The target was an acetyltransferase, a ribosomal protein N-acetylase.

Target sequence: MIRTKRLIIKPLTGDELKKHIASPEELANGMGLIPSQTLADENTKEAIINDLLPNLEDSNKDPLFYTMWMIIEKNKRAIVGGICFHGEPDKNGEIEIGYGTDYEYRNKGIMTEAIAGLIQWLKNDNRVKKIRAETEADNISSVRVLEKNHFNVFQSKDDSVILKLELK

Starting nanobody, numbered sequentially along the chain: QVKLEESGGGLVQAGGSLRLSCAASGSLLLIIYTGWFRQAPGKEREFVADILLSTSPTYYADSVKGRFTIYRDNYKNTVYLQMNSLKPEDTAVYYCNAKRFFSEREYWGQGTQVTVSS

A model of the two together, with the target as the first chain:
Amino acid sequence: MIRTKRLIIKPLTGDELKKHIASPEELANGMGLIPSQTLADENTKEAIINDLLPNLEDSNKDPLFYTMWMIIEKNKRAIVGGICFHGEPDKNGEIEIGYGTDYEYRNKGIMTEAIAGLIQWLKNDNRVKKIRAETEADNISSVRVLEKNHFNVFQSKDDSVILKLELK
Amino acid sequence: QVKLEESGGGLVQAGGSLRLSCAASGSLLLIIYTGWFRQAPGKEREFVADILLSTSPTYYADSVKGRFTIYRDNYKNTVYLQMNSLKPEDTAVYYCNAKRFFSEREYWGQGTQVTVSS
Repeated sequence: MIRTKRLIIKPLTGDELKKHIASPEELANGMGLIPSQTLADENTKEAIINDLLPNLEDSNKDPLFYTMWMIIEKNKRAIVGGICFHGEPDKNGEIEIGYGTDYEYRNKGIMTEAIAGLIQWLKNDNRVKKIRAETEADNISSVRVLEKNHFNVFQSKDDSVILKLELK
Repeated sequence: QVKLEESGGGLVQAGGSLRLSCAASGSLLLIIYTGWFRQAPGKEREFVADILLSTSPTYYADSVKGRFTIYRDNYKNTVYLQMNSLKPEDTAVYYCNAKRFFSEREYWGQGTQVTVSS
């Protein structure tokens, strides 16, 4: 798990993913946390059932790259968003991240802080050489989060932009 | 990085049937949704049907409801659109698309032509 000034960024176990599918509220309450509305949606359930859980349970795969990482705000004791990897680092050491923040916690520097913590954690993994993220070109908040973490625009394509950060 | 390939289009008489296929390949982790859209000459692309891949809720445009069925093959990364009772108004290029979790990127195939003769 990753700790920052305000945040805990916690990877879910297989059992925790199963509990989340059954009841996001029960999982959160069992941890003494206010549940996230964003992570309770049908898309998150689909991602867990169809991909995360089957890959996490594969003994040949690193479970830390096939789960949802919850972003927890320490003082409010609330789940405020999540981060996922889109697989393990590839043979060139590149990894892709995706993320989402609950609406009421946006524009408070939370995702910027969470991604900064994740970057420091990834620097300790010798398999990871660069990080990729893709967002809509007109999503100013998401682009700003990535730029504050020193990502650079790599490519603009249609309505989206790819940003990358070199670690090694 | 995700490739979608449509197939199964062709020429068919009104009242006939076709089955379209959308085969996905490449980096498929966290692809959670597949849908079908169509575009007739001189018109904008319009929604036809979609499916969430593991929970299987389906949605259909009103113009195709009751005639078209979207479903998935569990052993292949393929989604099908069964089109029955075809009408000349169904003539269009049909596109499949897919969406990844926590990503704003949508992936599109090249399209397959369906022509319904009266």

Every structure and binding effect here was computed, and none was measured.

## Trial 1

We begin with two mutations in the binder's CDR3, Ser103His and Glu106Pro. Ser103 only grazed the target's His86, and Glu106 had no steady contact.

The predicted outcome for engagement of the target was an improvement, so this variant became the parent, the best design so far and the basis for further mutations. His103 packed against the target's Glu134, while Pro106 made no steady contact. The binder's Glu104 and Arg105 gained backbone hydrogen bonds to Glu136, though a few contacts elsewhere disappeared. Better packing or one less negative charge near these glutamates may have helped.

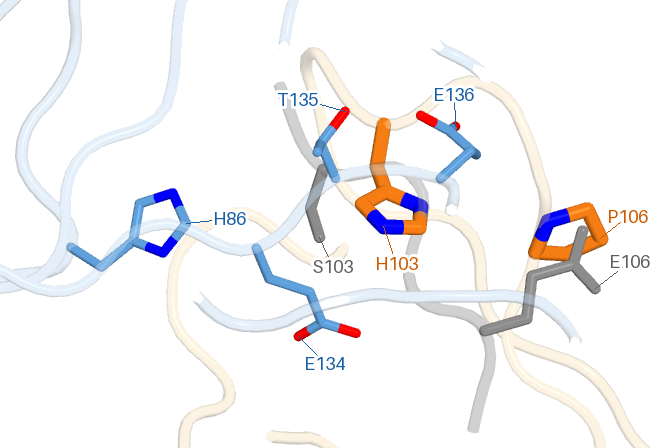
Ser103His and Glu106Pro near the target's His86, Glu134 and Glu136, with old side chains gray, new ones orange and target residues blue. These views use one predicted model apiece and draw its polar contacts as dashes; the text follows the consensus of the predictions, so the two can differ.

## Trial 2

Next came Leu29Tyr in CDR1 and Phe102Asn in CDR3. Leu29 lay against the target's Asp51, Tyr66 and His86, and Phe102 against its Leu39, Gly82, Cys84 and the strand from Gly98 to Gly100.

With these mutations, the target was predicted to find the binder a far looser partner, and the parent stayed. No reliable pose emerged. Glycines leave room for a broad ring, which small, polar asparagine would replace poorly, but Tyr29 may also have contributed.

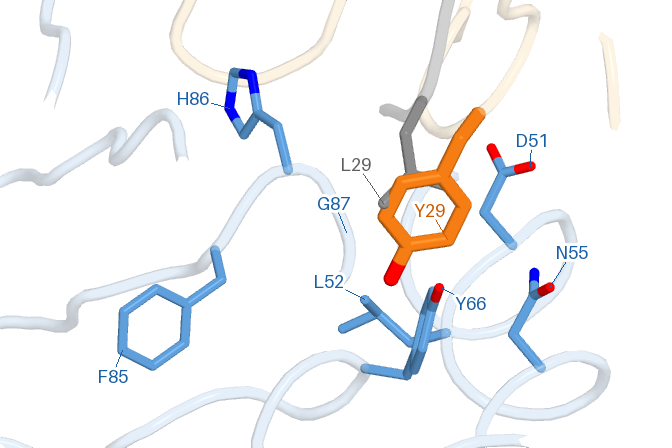
Leu29Tyr beside the target's Asp51, Tyr66 and His86.

## Trial 3

His103Arg changed the CDR3 residue that rested on the target's Glu134.

Here the mutation raised predicted binding, and it was carried forward. Arg103 formed salt bridges with the target's Glu134 and Asp159, packed against Glu136 and hydrogen-bonded to Ser160. The binder's Arg105 also paired with Asp159. A long, positive side chain probably suited this acidic cluster better than mostly neutral histidine.

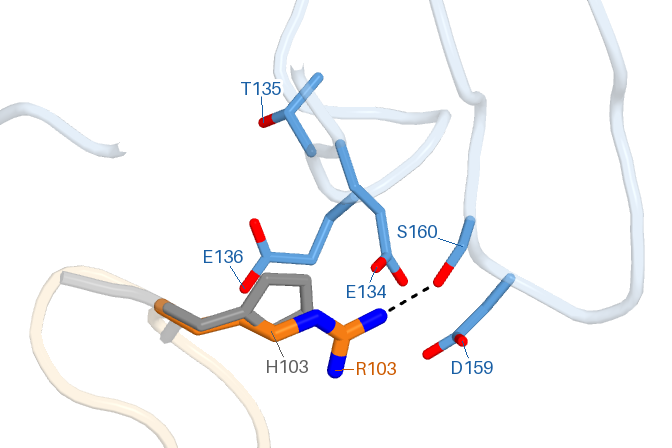
His103Arg among the target's Glu134, Glu136, Asp159 and Ser160.

## Trial 4

This trial combined Phe102Lys and Tyr107Phe. Phe102 occupied the target's glycine-lined pocket, while Tyr107, also in CDR3, packed against and hydrogen-bonded to its Glu134.

Relative to the parent, the pair was predicted to be highly detrimental to binding, and was dropped. The variant could not be placed with confidence. Burying lysine's charge would be costly, and phenylalanine lacks tyrosine's bonding hydroxyl, so either could have been responsible.

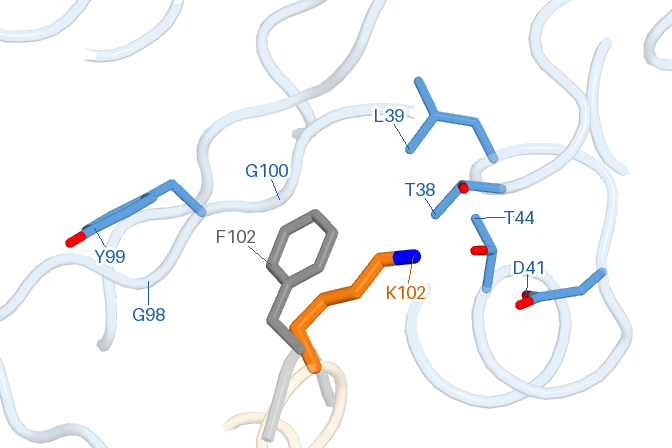
Phe102Lys near the target's Leu39, Gly98, Tyr99 and Gly100.

## Trial 5

Now consider Leu53Pro in CDR2 with Arg100Leu in CDR3. Leu53 brushed the target's Glu46 and Asn50, and Arg100 leaned on its His86.

One would expect this variant to bind far more weakly than the parent, which was retained. The modelled pose was uncertain. Proline may have distorted CDR2, or losing a positive charge may have hurt against this acidic surface.

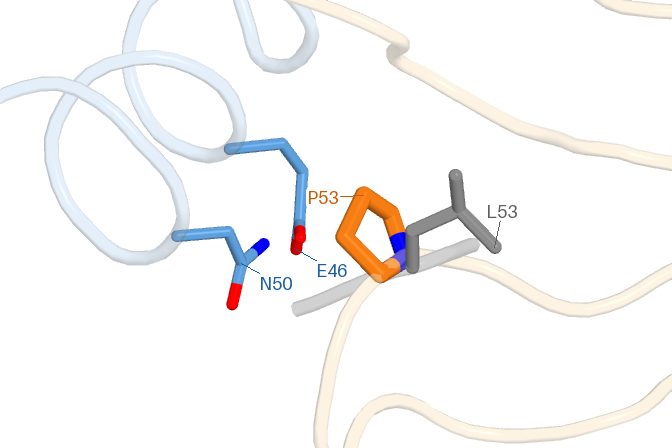
Leu53Pro next to the target's Glu46 and Asn50.

## Trial 6

Phe101His and Phe102Tyr altered neighboring rings in CDR3. Phe101 touched the target's Asn43, Thr44, Ala47 and Cys84, and Phe102 sat in its pocket.

The predicted outcome was a large loss, leaving the parent in place. There was no dependable pose to inspect. Both replacements kept a ring but added polarity, suggesting that aromatic character alone was not enough at one or both sites.

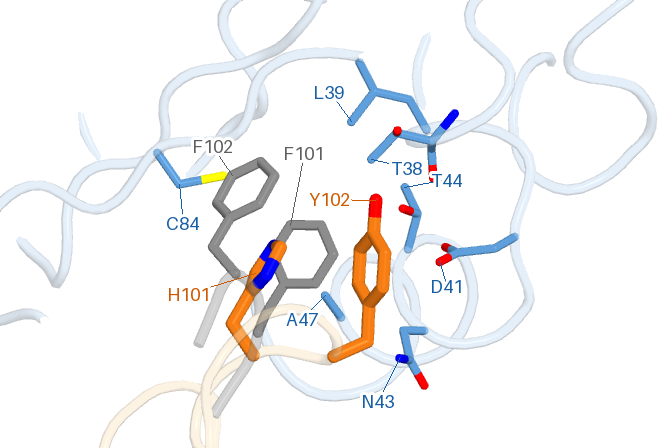
Phe102Tyr and Phe101His, overlaid on the parent's pose, near the target's Leu39, Asn43, Thr44, Ala47 and Cys84.

## Trial 7

Ile32Arg in CDR1 came with Tyr107Asn. Ile32 packed against the target's helical residues Asn43, Glu46 and Ala47, and Tyr107 bonded to its Glu134.

The target was expected to find this a much looser partner, so neither mutation was kept. No convincing complex was modelled. Arginine may have been too large to fit against the helix, and asparagine too short to reach Glu134.

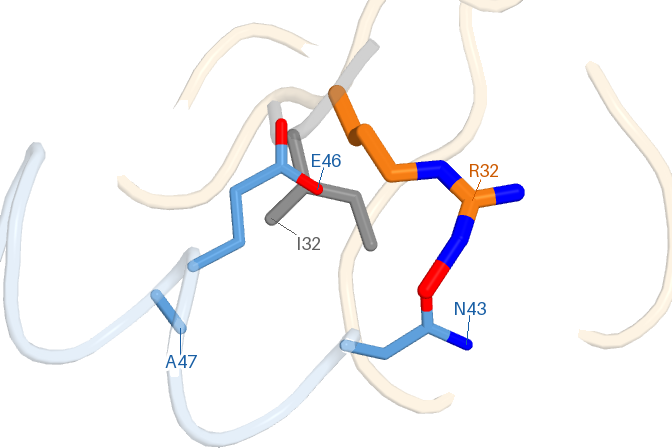
Ile32Arg facing the target's Asn43, Glu46 and Ala47.

## Trial 8

Ile32Val and Ser54Gly each trimmed a side chain. Ile32 rested on the target's helix, while Ser54 in CDR2 touched its Ile49 and Asn50 and bonded to Glu46 through both backbone and side chain.

Here the mutations raised predicted binding and gave us a new parent. Val32 kept the same partners, and Gly54 kept only the backbone bond. The binder's Thr55, however, gained packing and two hydrogen bonds with Glu46. Less bulk at either position may have let CDR2 settle against the helix.

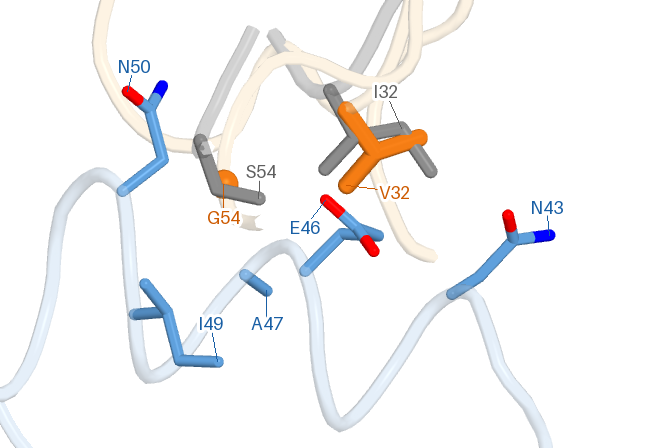
Ile32Val and Ser54Gly along the target's Asn43, Glu46, Ala47, Ile49 and Asn50.

## Trial 9

Next were Thr55Val and Arg103Ile. Thr55 held the target's Glu46, and in this parent Arg103 packed against its Glu136 and bonded to Ser160.

The pair was likely to be strongly detrimental to binding, and the parent stood. Val55 retained only its backbone bond, while Ile103 packed against the target's His86 and Glu134. Both mutations removed hydrogen-bond donors near acidic residues, a plausible cause.

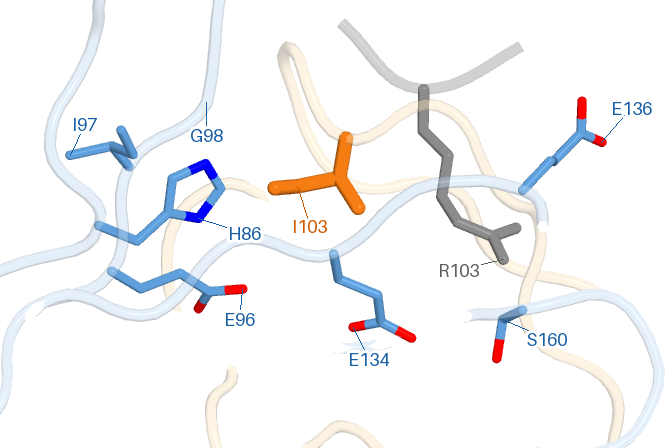
Arg103Ile near the target's His86, Glu134, Glu136 and Ser160.

## Trial 10

Leu53Thr was paired with Lys99Gln in CDR3. Both old residues were peripheral, Leu53 skimming the target's Glu46 and Asn50, and Lys99 its Asn43.

One would expect this variant to bind more weakly, and it was set aside. Thr53 packed against Asn50, and Gln99 still barely reached Asn43. The binder's Ile31 and Arg72 lost their hydrogen bonds to Asn50, so a local rearrangement may have mattered, as may the lost positive charge.

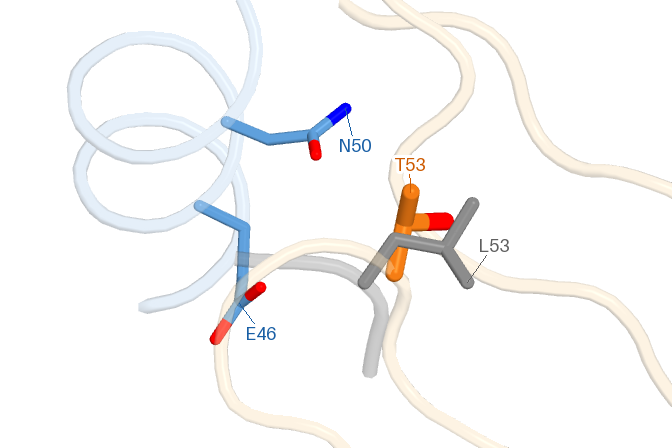
Leu53Thr beside the target's Glu46 and Asn50.

## Trial 11

Both Ser27Glu and Leu30Val lay in CDR1. Ser27 hydrogen-bonded to the target's Glu96. Leu30 packed against its Leu52, Cys84 and His86, with a backbone bond to Asp51.

The computed outcome for engagement was a large loss, and the parent remained. Glu27 gained a salt bridge to the target's Arg132 but sat close to the like-charged Glu96. Val30 no longer reached Leu52 or Cys84. Repulsion, poorer packing or both probably outweighed the new bridge.

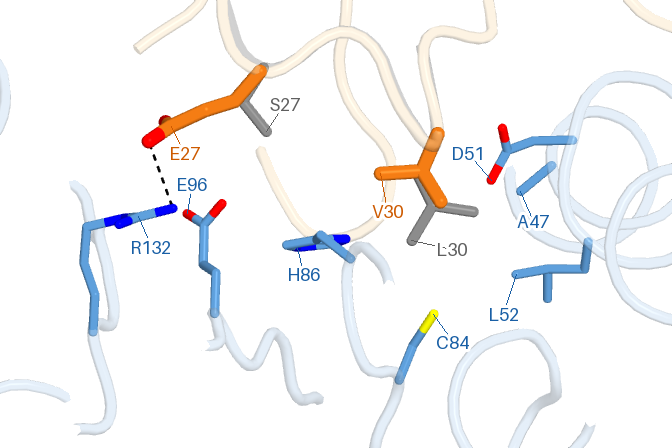
Leu30Val and Ser27Glu near the target's Leu52, Cys84, His86, Glu96 and Arg132.

## Trial 12

Phe102Asp came alone, replacing the ring that touched the target's Leu39, Gly82 to Cys84, and Gly98 to Gly100.

The target was predicted to find this binder a far looser partner, and the mutation was discarded. Asp102 bonded to the target's His86 but packed only against Gly98. This isolated position 102 as important, probably because a short, charged group left the pocket largely empty.

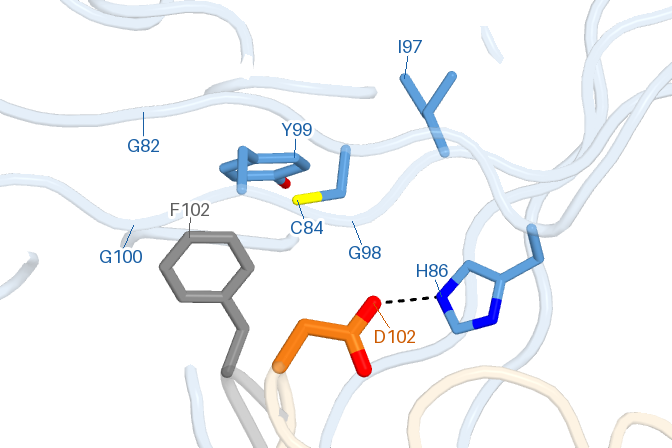
Phe102Asp near the target's Gly82, Cys84, His86 and Gly98 to Gly100.

## Trial 13

Phe101Gln and Phe102Ser replaced both rings, the first lying between the target's helix and Cys84, the second in its pocket.

Here predicted binding fell sharply, so we stayed with the parent. No pose was trustworthy. The likely cause was lost nonpolar packing, though the two mutations' shares could not be separated.

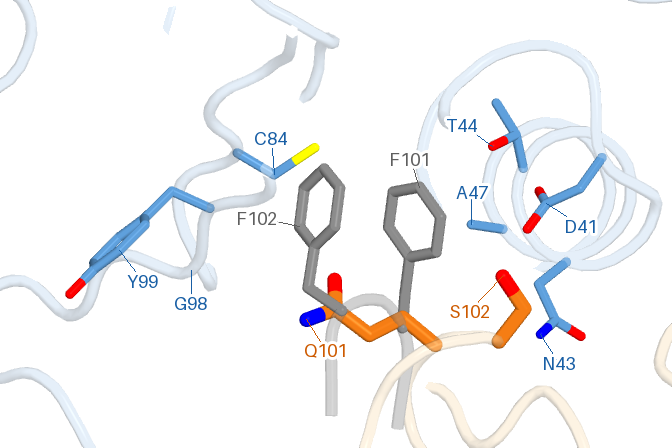
Phe102Ser and Phe101Gln, overlaid on the parent's pose, near the target's Asn43, Thr44, Cys84, Gly98 and Tyr99.

## Trial 14

Ser27Tyr and Val32His enlarged two CDR1 residues. Ser27 bonded to the target's Glu96, and Val32 touched its Asn43, Glu46 and Ala47.

Relative to the parent, these were likely to be very detrimental to binding, and neither was adopted. Tyr27 found no steady partner, and His32 touched only Glu46. The lost hydrogen bond or a poorer fit against the helix could explain the result.

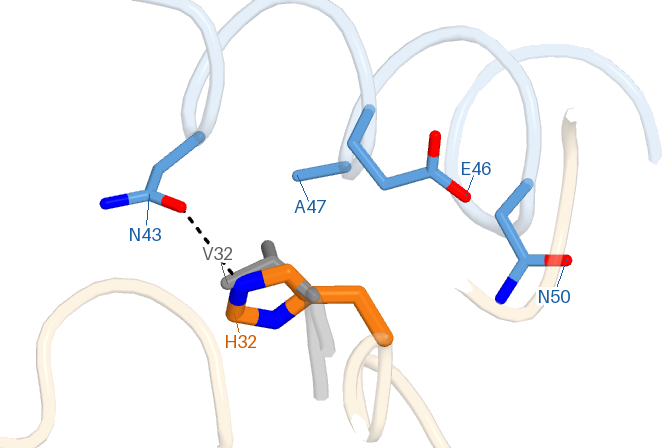
Val32His against the target's Asn43, Glu46, Ala47 and Asn50.

## Trial 15

Tyr33Arg in CDR1 accompanied Phe101Leu. Tyr33 had no steady contact, while Phe101 packed against the target's Asn43, Thr44, Ala47 and Cys84.

One would expect this variant to bind more tightly, and it became the parent. Arg33 just grazed Asn43, and Leu101 kept the helix contacts but lost Cys84. The contacts did not explain the gain, although added positive charge may have helped. Position 101 evidently did not require a ring.

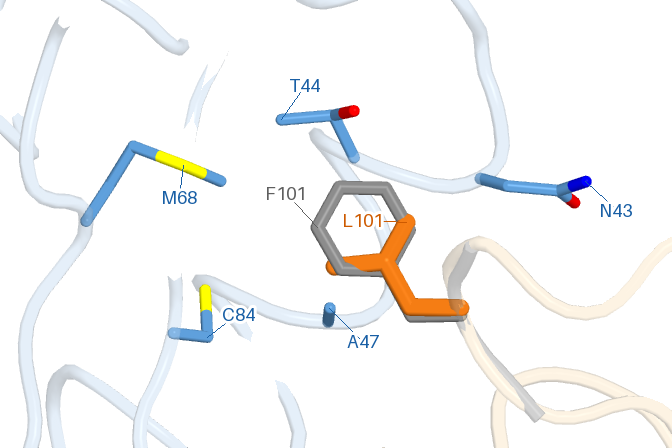
Phe101Leu near the target's Asn43, Thr44, Ala47, Met68 and Cys84.

## Trial 16

Gly54Leu added a side chain where glycine made only a backbone bond to the target's Glu46.

The predicted outcome was a large loss, and the parent was kept. Leu54 preserved that bond and packed against the target's Ile49 and Asn50. However, the binder's Thr55 lost its packing on Glu46, and Ile31 and Arg72 lost their bonds to Asn50. The extra bulk probably displaced these neighbors.

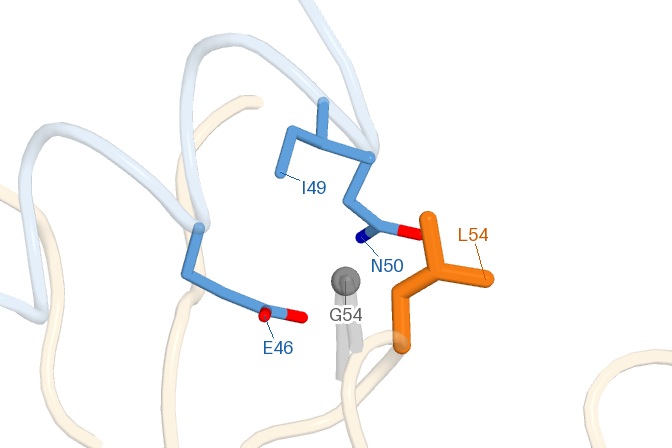
Gly54Leu beside the target's Glu46, Ile49 and Asn50.

## What the predictions favor

The best design came from trial 15 and carried Ile32Val, Tyr33Arg, Ser54Gly, Phe101Leu, Ser103Arg and Glu106Pro. It had a confidently modelled interface and was predicted to bind far better than the starting nanobody.

Final sequence: QVKLEESGGGLVQAGGSLRLSCAASGSLLLIVRTGWFRQAPGKEREFVADILLGTSPTYYADSVKGRFTIYRDNYKNTVYLQMNSLKPEDTAVYYCNAKRLFRERPYWGQGTQVTVSS

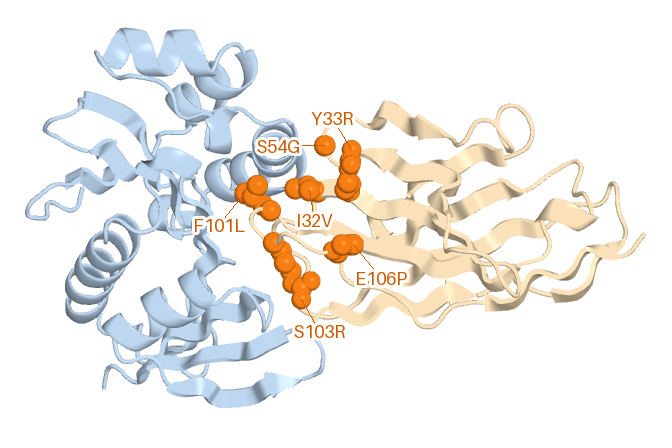
The final complex, with the target pale blue, the binder pale orange and side chains differing from the start as orange spheres.

So what did this target want? The predictions favored phenylalanine at binder position 102, filling the glycine-lined pocket, beside a nonpolar residue at 101. They favored arginine at 103 for the target's Glu134, Glu136 and Asp159, supported by the binder's Arg105 and Tyr107. Along the target's helix, the preferred arrangement had leucines at binder positions 29 and 30, compact valine at 32, glycine at 54 and threonine's hydroxyl at 55.

The clearest things to avoid were a short, charged residue at 102 and bulk at 54. Paired mutations also cautioned against polar residues at 101, large ones at 32, and removing hydrogen-bond donors that faced the target's acidic residues.